Biochemist: The target is a CBS domain-containing protein from Bacillota: MKTVSEIMTKKIRICSPHDSLTTAAQIMRDINCGSVPVCEGNKVVGMITDRDIVINCVAEGKDSNKVHCHDCMTTDVVTCSPDTDIHECAQMMAKHQIRRIPVVQNGDIVGIIAIGDLAKENIFVNEAGEALSEISEQDHYNH

The starting design is a 69-residue minibinder: PSLSFRILELYLNAPGPDDAQVEEVAANVGRAPEAQRRRLAAFLQERLPRVRDPRIRRNWRRIIRALLQ

A model of the two together, with the target as the first chain:
Amino acid sequence: MKTVSEIMTKKIRICSPHDSLTTAAQIMRDINCGSVPVCEGNKVVGMITDRDIVINCVAEGKDSNKVHCHDCMTTDVVTCSPDTDIHECAQMMAKHQIRRIPVVQNGDIVGIIAIGDLAKENIFVNEAGEALSEISEQDHYNH
Amino acid sequence: PSLSFRILELYLNAPGPDDAQVEEVAANVGRAPEAQRRRLAAFLQERLPRVRDPRIRRNWRRIIRALLQ
């Protein structure tokens, strides 16, 4: 079993709720991603995405330098723990259709795990148990 | 579809991965058991015509090629 803490990125880029959407967009450009955690200190209070900026700022003709992350962010943030199994983490990404999940320990953000981190792991090179489970997926039987 | 496929599809449906990142994933999926590689390749090939973005299509083709080697 491999855990999130073993493959997560520990040096993360974040926004504050008071940062402009321009700041958020610059972070997205700099690290080539579509979402940034919004944190108050070490606490995740939201996620801001490129779609949030397009739909809620650009499409409305607003000035992204004057709109702040807290105005547009998602507050129902999907998170995981450092001890989360990477297969469970992959299921969360697929279920929620998200590519980046903040990793939280004792209420504090300690990292971020991205879909690319999972794609490089052995979830495709099944260990004996995983391979048997997929082969025996016996969805044909559904018992 | 398997979890492996769902993750690979989600990963590939964004233009974000650079060439080195795609090559690393290609190497990883190329090590999967032959039966799994065939299933994943078939599913990706079926979906490939619906991928409009040329950069995303290129990444899909690279992964399919690795699966079929």

How does it sit?

Structural biologist: All structures and binding effects here are computed, not measured. Binder helix 1 lays L3, R6, I7, L10 and Y11 across a target surface that includes A90, A94, R99 and I115, and the following loop rests A14 against target R99. On helix 2, E24 forms a salt bridge with target K120, V25 meets target A119, and N28 hydrogen-bonds to the target backbone. Binder S4, V29 and Q36 gather around target F124.

Biochemist: Would you expect the binder substitution S2N to help engagement?

Structural biologist: No, it should hinder it. Loop residue S2 only grazes target E134, and with asparagine there is no reliable binding pose. So light a contact hardly explains the loss.

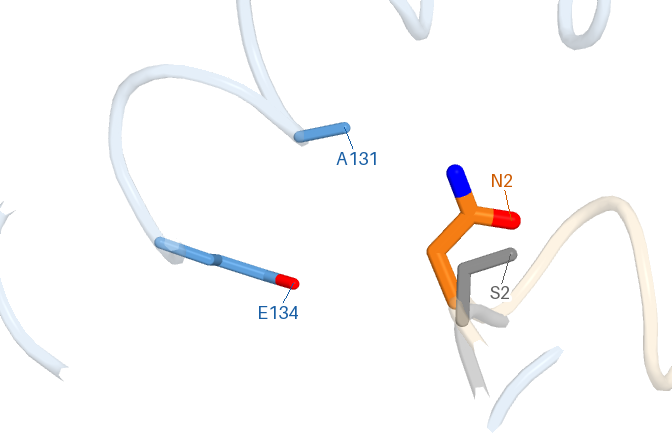
S2N near target A131 and E134, with the old side chain gray, the new one orange and target residues blue. The close-ups each come from a single predicted structure, whose polar contacts are dashed; only those that persist from model to model count as bonds in the text.

Biochemist: What happens to affinity with R31W?

Structural biologist: Predicted affinity falls. R31, on helix 2, has no lasting target contact, and the variant cannot be placed confidently. Trading a charge for a large aromatic ring may disturb the binder itself.

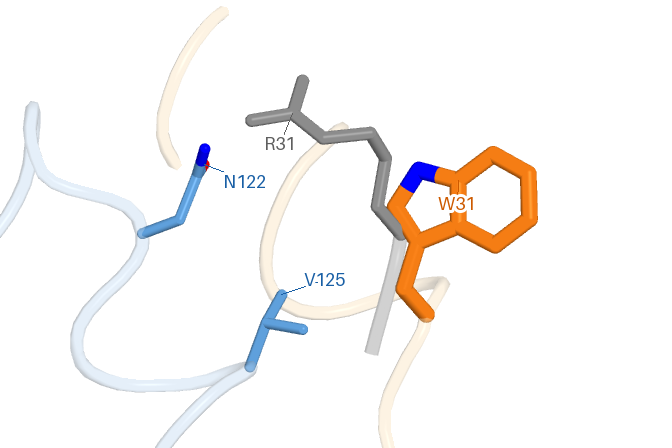
R31W with target N122 and V125.

Biochemist: Briefly, N13Q and binding?

Structural biologist: It is predicted to impair it. N13, on helix 1, brushes target R99. Glutamine keeps the amide but reaches one carbon farther, and the pose is uncertain, leaving the cause unclear.

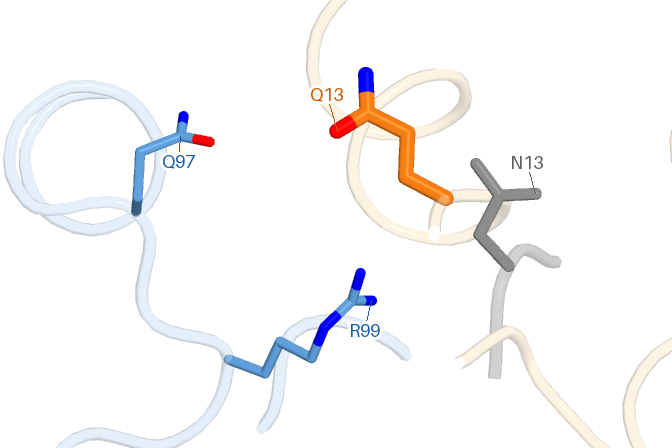
N13Q with target Q97 and R99.

Biochemist: Is R6E favourable or unfavourable?

Structural biologist: Unfavourable, by prediction. R6 lies against target A94, whereas the glutamate variant has no dependable pose. A shorter side chain of opposite charge may suit that patch poorly.

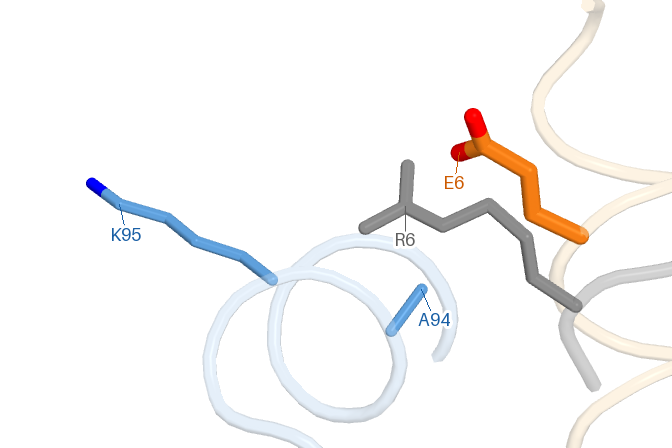
R6E with target A94 and K95.

Biochemist: What does V25I do to binding?

Structural biologist: It impairs modelled binding. Valine fits against target A119, while isoleucine leaves the placement in doubt. There may be little room for anything larger.

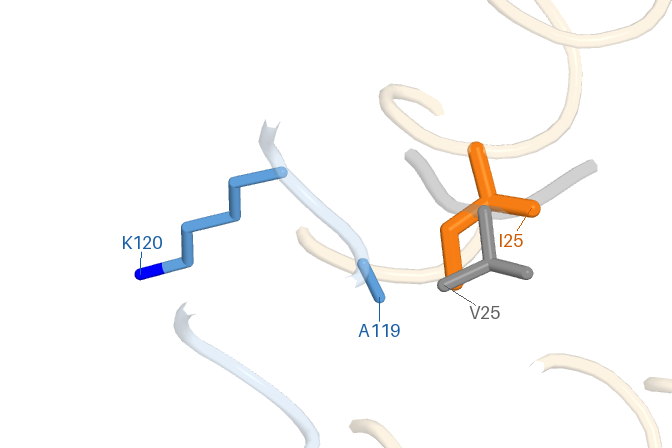
V25I with target A119 and K120.

Biochemist: Is binding gained or reduced with N28W?

Structural biologist: Reduced, in the prediction. N28 hydrogen-bonds to the backbone of target A119 and E121, which bulky tryptophan probably cannot reproduce. Again no convincing pose emerges, so the starting design, still the current lead, may simply be easy to unsettle.

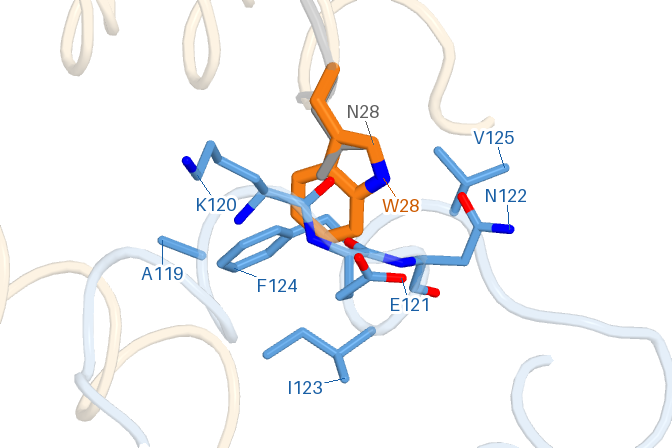
N28W laid onto the earlier design's pose, with target A119 through V125.

Biochemist: Would you expect A14D to help?

Structural biologist: Yes, it should help greatly. Aspartate keeps this loop's contact with target R99, and binder N13 gains a backbone hydrogen bond to that arginine. A negative charge beside a positive one plausibly steadies the loop. This becomes the current lead.

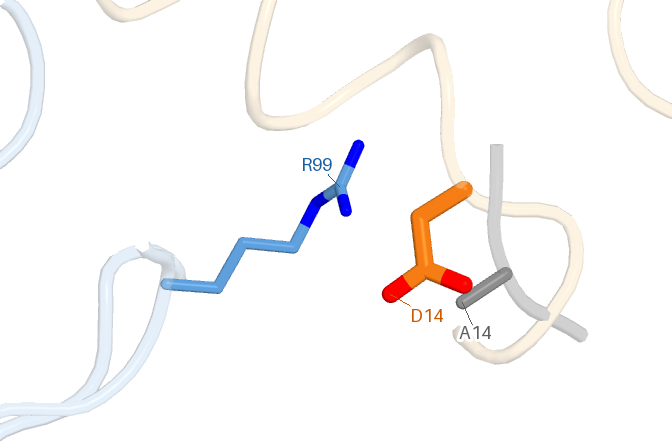
A14D with target R99.

Biochemist: What happens to affinity when Q36H is added?

Structural biologist: Computed affinity holds about steady. Q36, on helix 3, touches target F124 and E127 and hydrogen-bonds to the F124 backbone. Histidine keeps only the F124 packing, suggesting the rest is dispensable. The substitution is not kept.

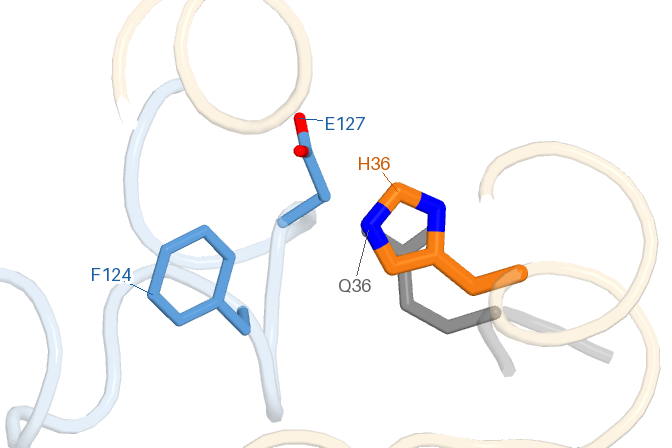
Q36H with target F124 and E127.

Biochemist: And E24M?

Structural biologist: It sharply impairs predicted binding. Methionine still touches target K120 but cannot form the salt bridge, and the binder shifts. Binder I7 gains target A94, and Y11 and V25 gain target F124, while S4, R6 and L10 lose target F124, A94 and Q97, respectively. That rearrangement may matter more than the bridge itself.

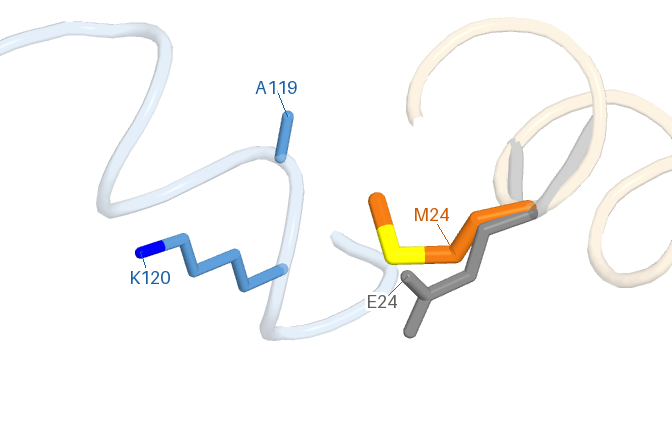
E24M with target A119 and K120, the old binder laid onto the new pose.

Biochemist: Is P1V favourable or unfavourable?

Structural biologist: Neither; it is modelled as neutral. The terminal proline skims target S133, and valine skims target E130 and E134. Binder L3 gains a backbone hydrogen bond to target E130, and S4 meets target E127, without evident benefit. The current lead stays.

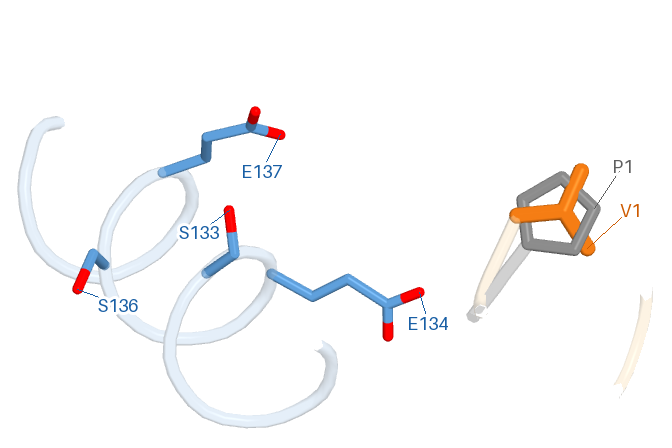
P1V with target S133, E134, S136 and E137.

Biochemist: What does V25H do?

Structural biologist: It is expected to impair binding severely. Valine's fit against target A119 gives way to no trustworthy pose. As with isoleucine, a larger side chain fares worse, suggesting a tight site.

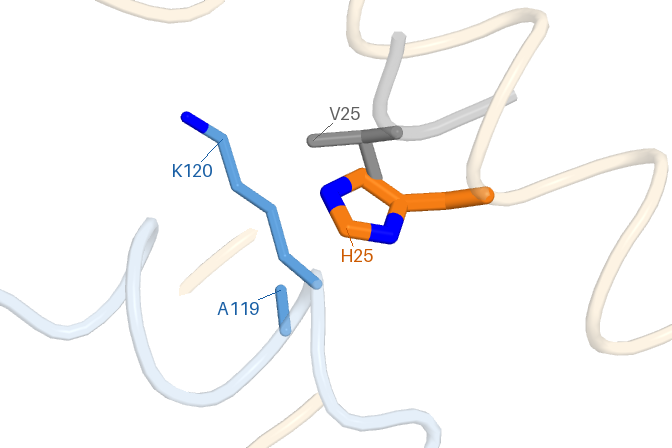
V25H with target A119 and K120.

Biochemist: Is binding gained or reduced in the round with Q21E?

Structural biologist: Gained, by prediction. Q21, on helix 2, only brushes target N32. Glutamate is similar in size but negative, and it lies against target K120 and forms a salt bridge, the likely source of the gain. It joins A14D in the current lead.

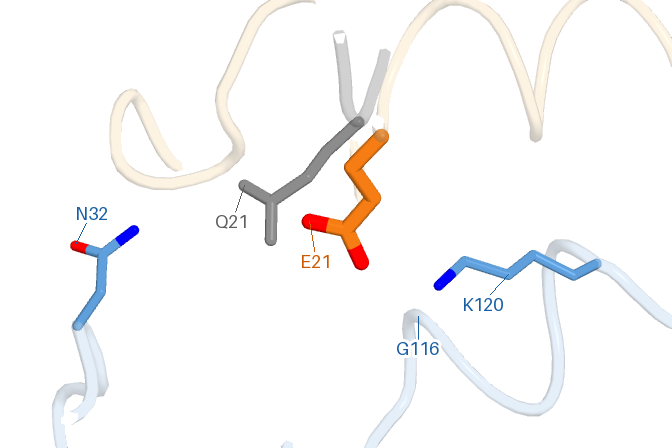
Q21E with target N32, G116 and K120.

Biochemist: Would you expect L10K to help?

Structural biologist: No, it should hinder engagement badly. L10 nestles against target Q97, R99 and I115, with a backbone hydrogen bond to R99. Lysine keeps these and adds target I98, but binder R6 loses target A94 and E24 loses its bridge to target K120. A positive charge probably sits poorly between an arginine and a hydrophobic isoleucine.

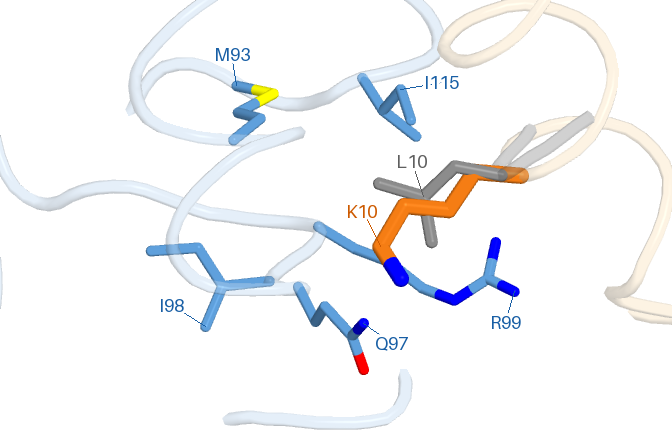
L10K with target M93, Q97, I98, R99 and I115.

Biochemist: What happens to affinity with P33L?

Structural biologist: Predicted affinity barely moves. The loop proline rests on target V125, while leucine just grazes target N126 and A128. Binder S4 trades a hydrogen bond with target E127 for one with target I123, and E24's salt bridge goes. These changes may offset each other, and proline stays.

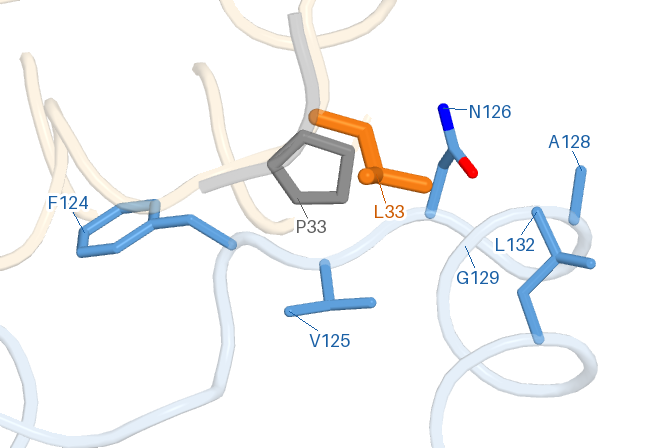
P33L with target residues including V125, N126 and A128.

Biochemist: Briefly, R39V?

Structural biologist: No real effect is predicted. In the current lead, R39 on helix 3 scarcely reaches target A128, and valine makes no consistent contact, so there seems little to lose. Arginine stays.

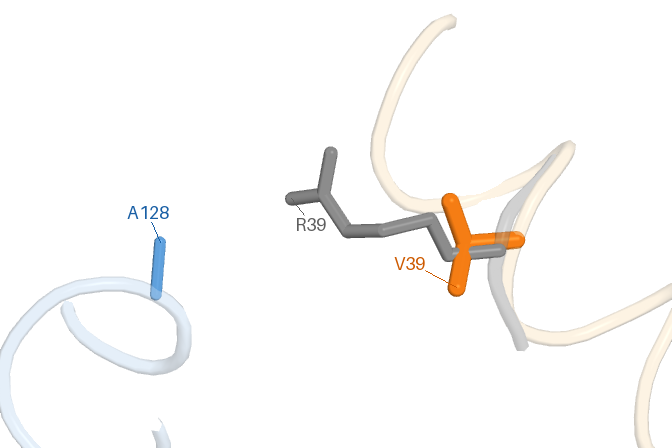
R39V with target A128.

Biochemist: Is L10V favourable or unfavourable?

Structural biologist: Strongly unfavourable, as modelled. Valine retains the backbone hydrogen bond and the contacts with target R99 and I115, but no longer reaches target Q97. Binder E21 and E24 both lose their bridges to target K120. Taken with lysine, this suggests the site needs both leucine's reach and its nonpolar character.

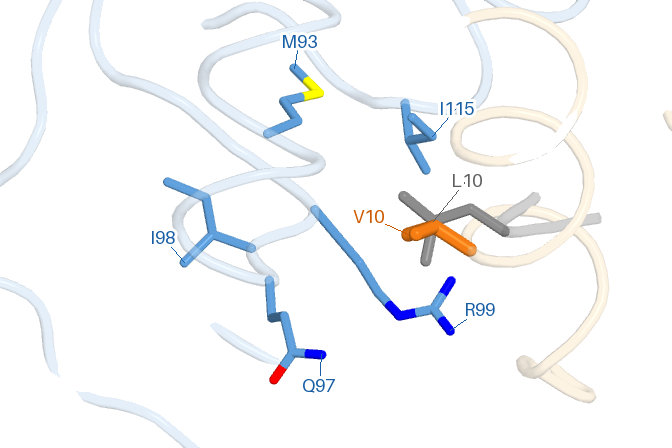
L10V with target M93, Q97, I98, R99 and I115.

Biochemist: What does F5E do to binding?

Structural biologist: It enhances predicted binding and is kept. Neither side chain at this helix 1 position makes steady target contact, and binder E24 loses its bridge to target K120, so the contacts don't explain the gain. Glutamate may simply suit an exposed position better than phenylalanine.

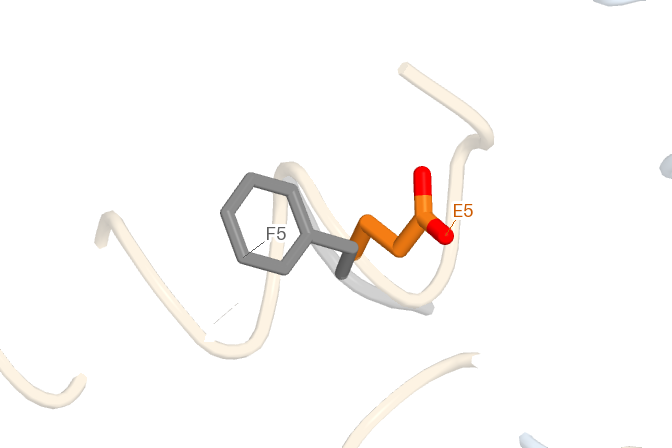
F5E, with no target residue close enough to draw.

Biochemist: Which design is best overall?

Structural biologist: The one carrying F5E, A14D and Q21E, predicted to bind far better than the start: PSLSERILELYLNDPGPDDAEVEEVAANVGRAPEAQRRRLAAFLQERLPRVRDPRIRRNWRRIIRALLQ

Its modelled interface is confident, with salt bridges from binder D14, E21 and R39 to target R99, K120 and E127, respectively.

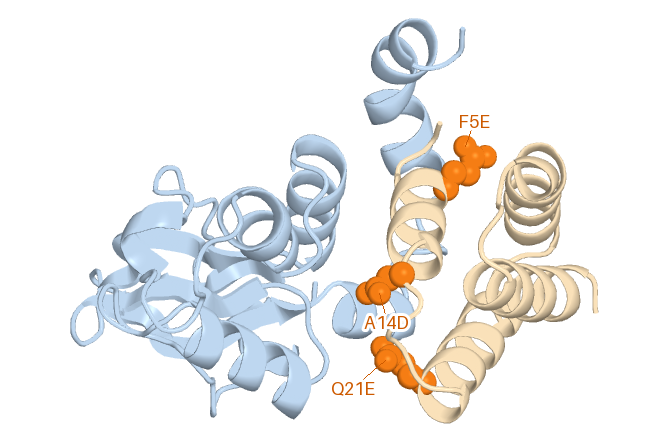
The final complex, with the target pale blue, the binder pale orange and side chains that differ from the start as orange spheres.

Biochemist: So what does this target want from a binder?

Structural biologist: The predictions favour a hydrophobic face bordered by acidic residues. Binder L3, I7, L10 and Y11 cover the target surface around A90 and I115, while L8 and V29 meet target F124, although of these only position 10 is varied. They favour leucine there, compact valine at 25 against target A119, aspartate at 14 beside target R99, and glutamate at 21 and 24 beside target K120. Glutamate is also preferred at 5, away from the interface.

They disfavour lysine or valine at 10, larger residues at 25 and methionine at 24. More tentatively, they support keeping binder R6 and the backbone-binding N28, along with S2, N13 and R31. The substitutions tried at binder positions 1, 33, 36 and 39 make little predicted difference.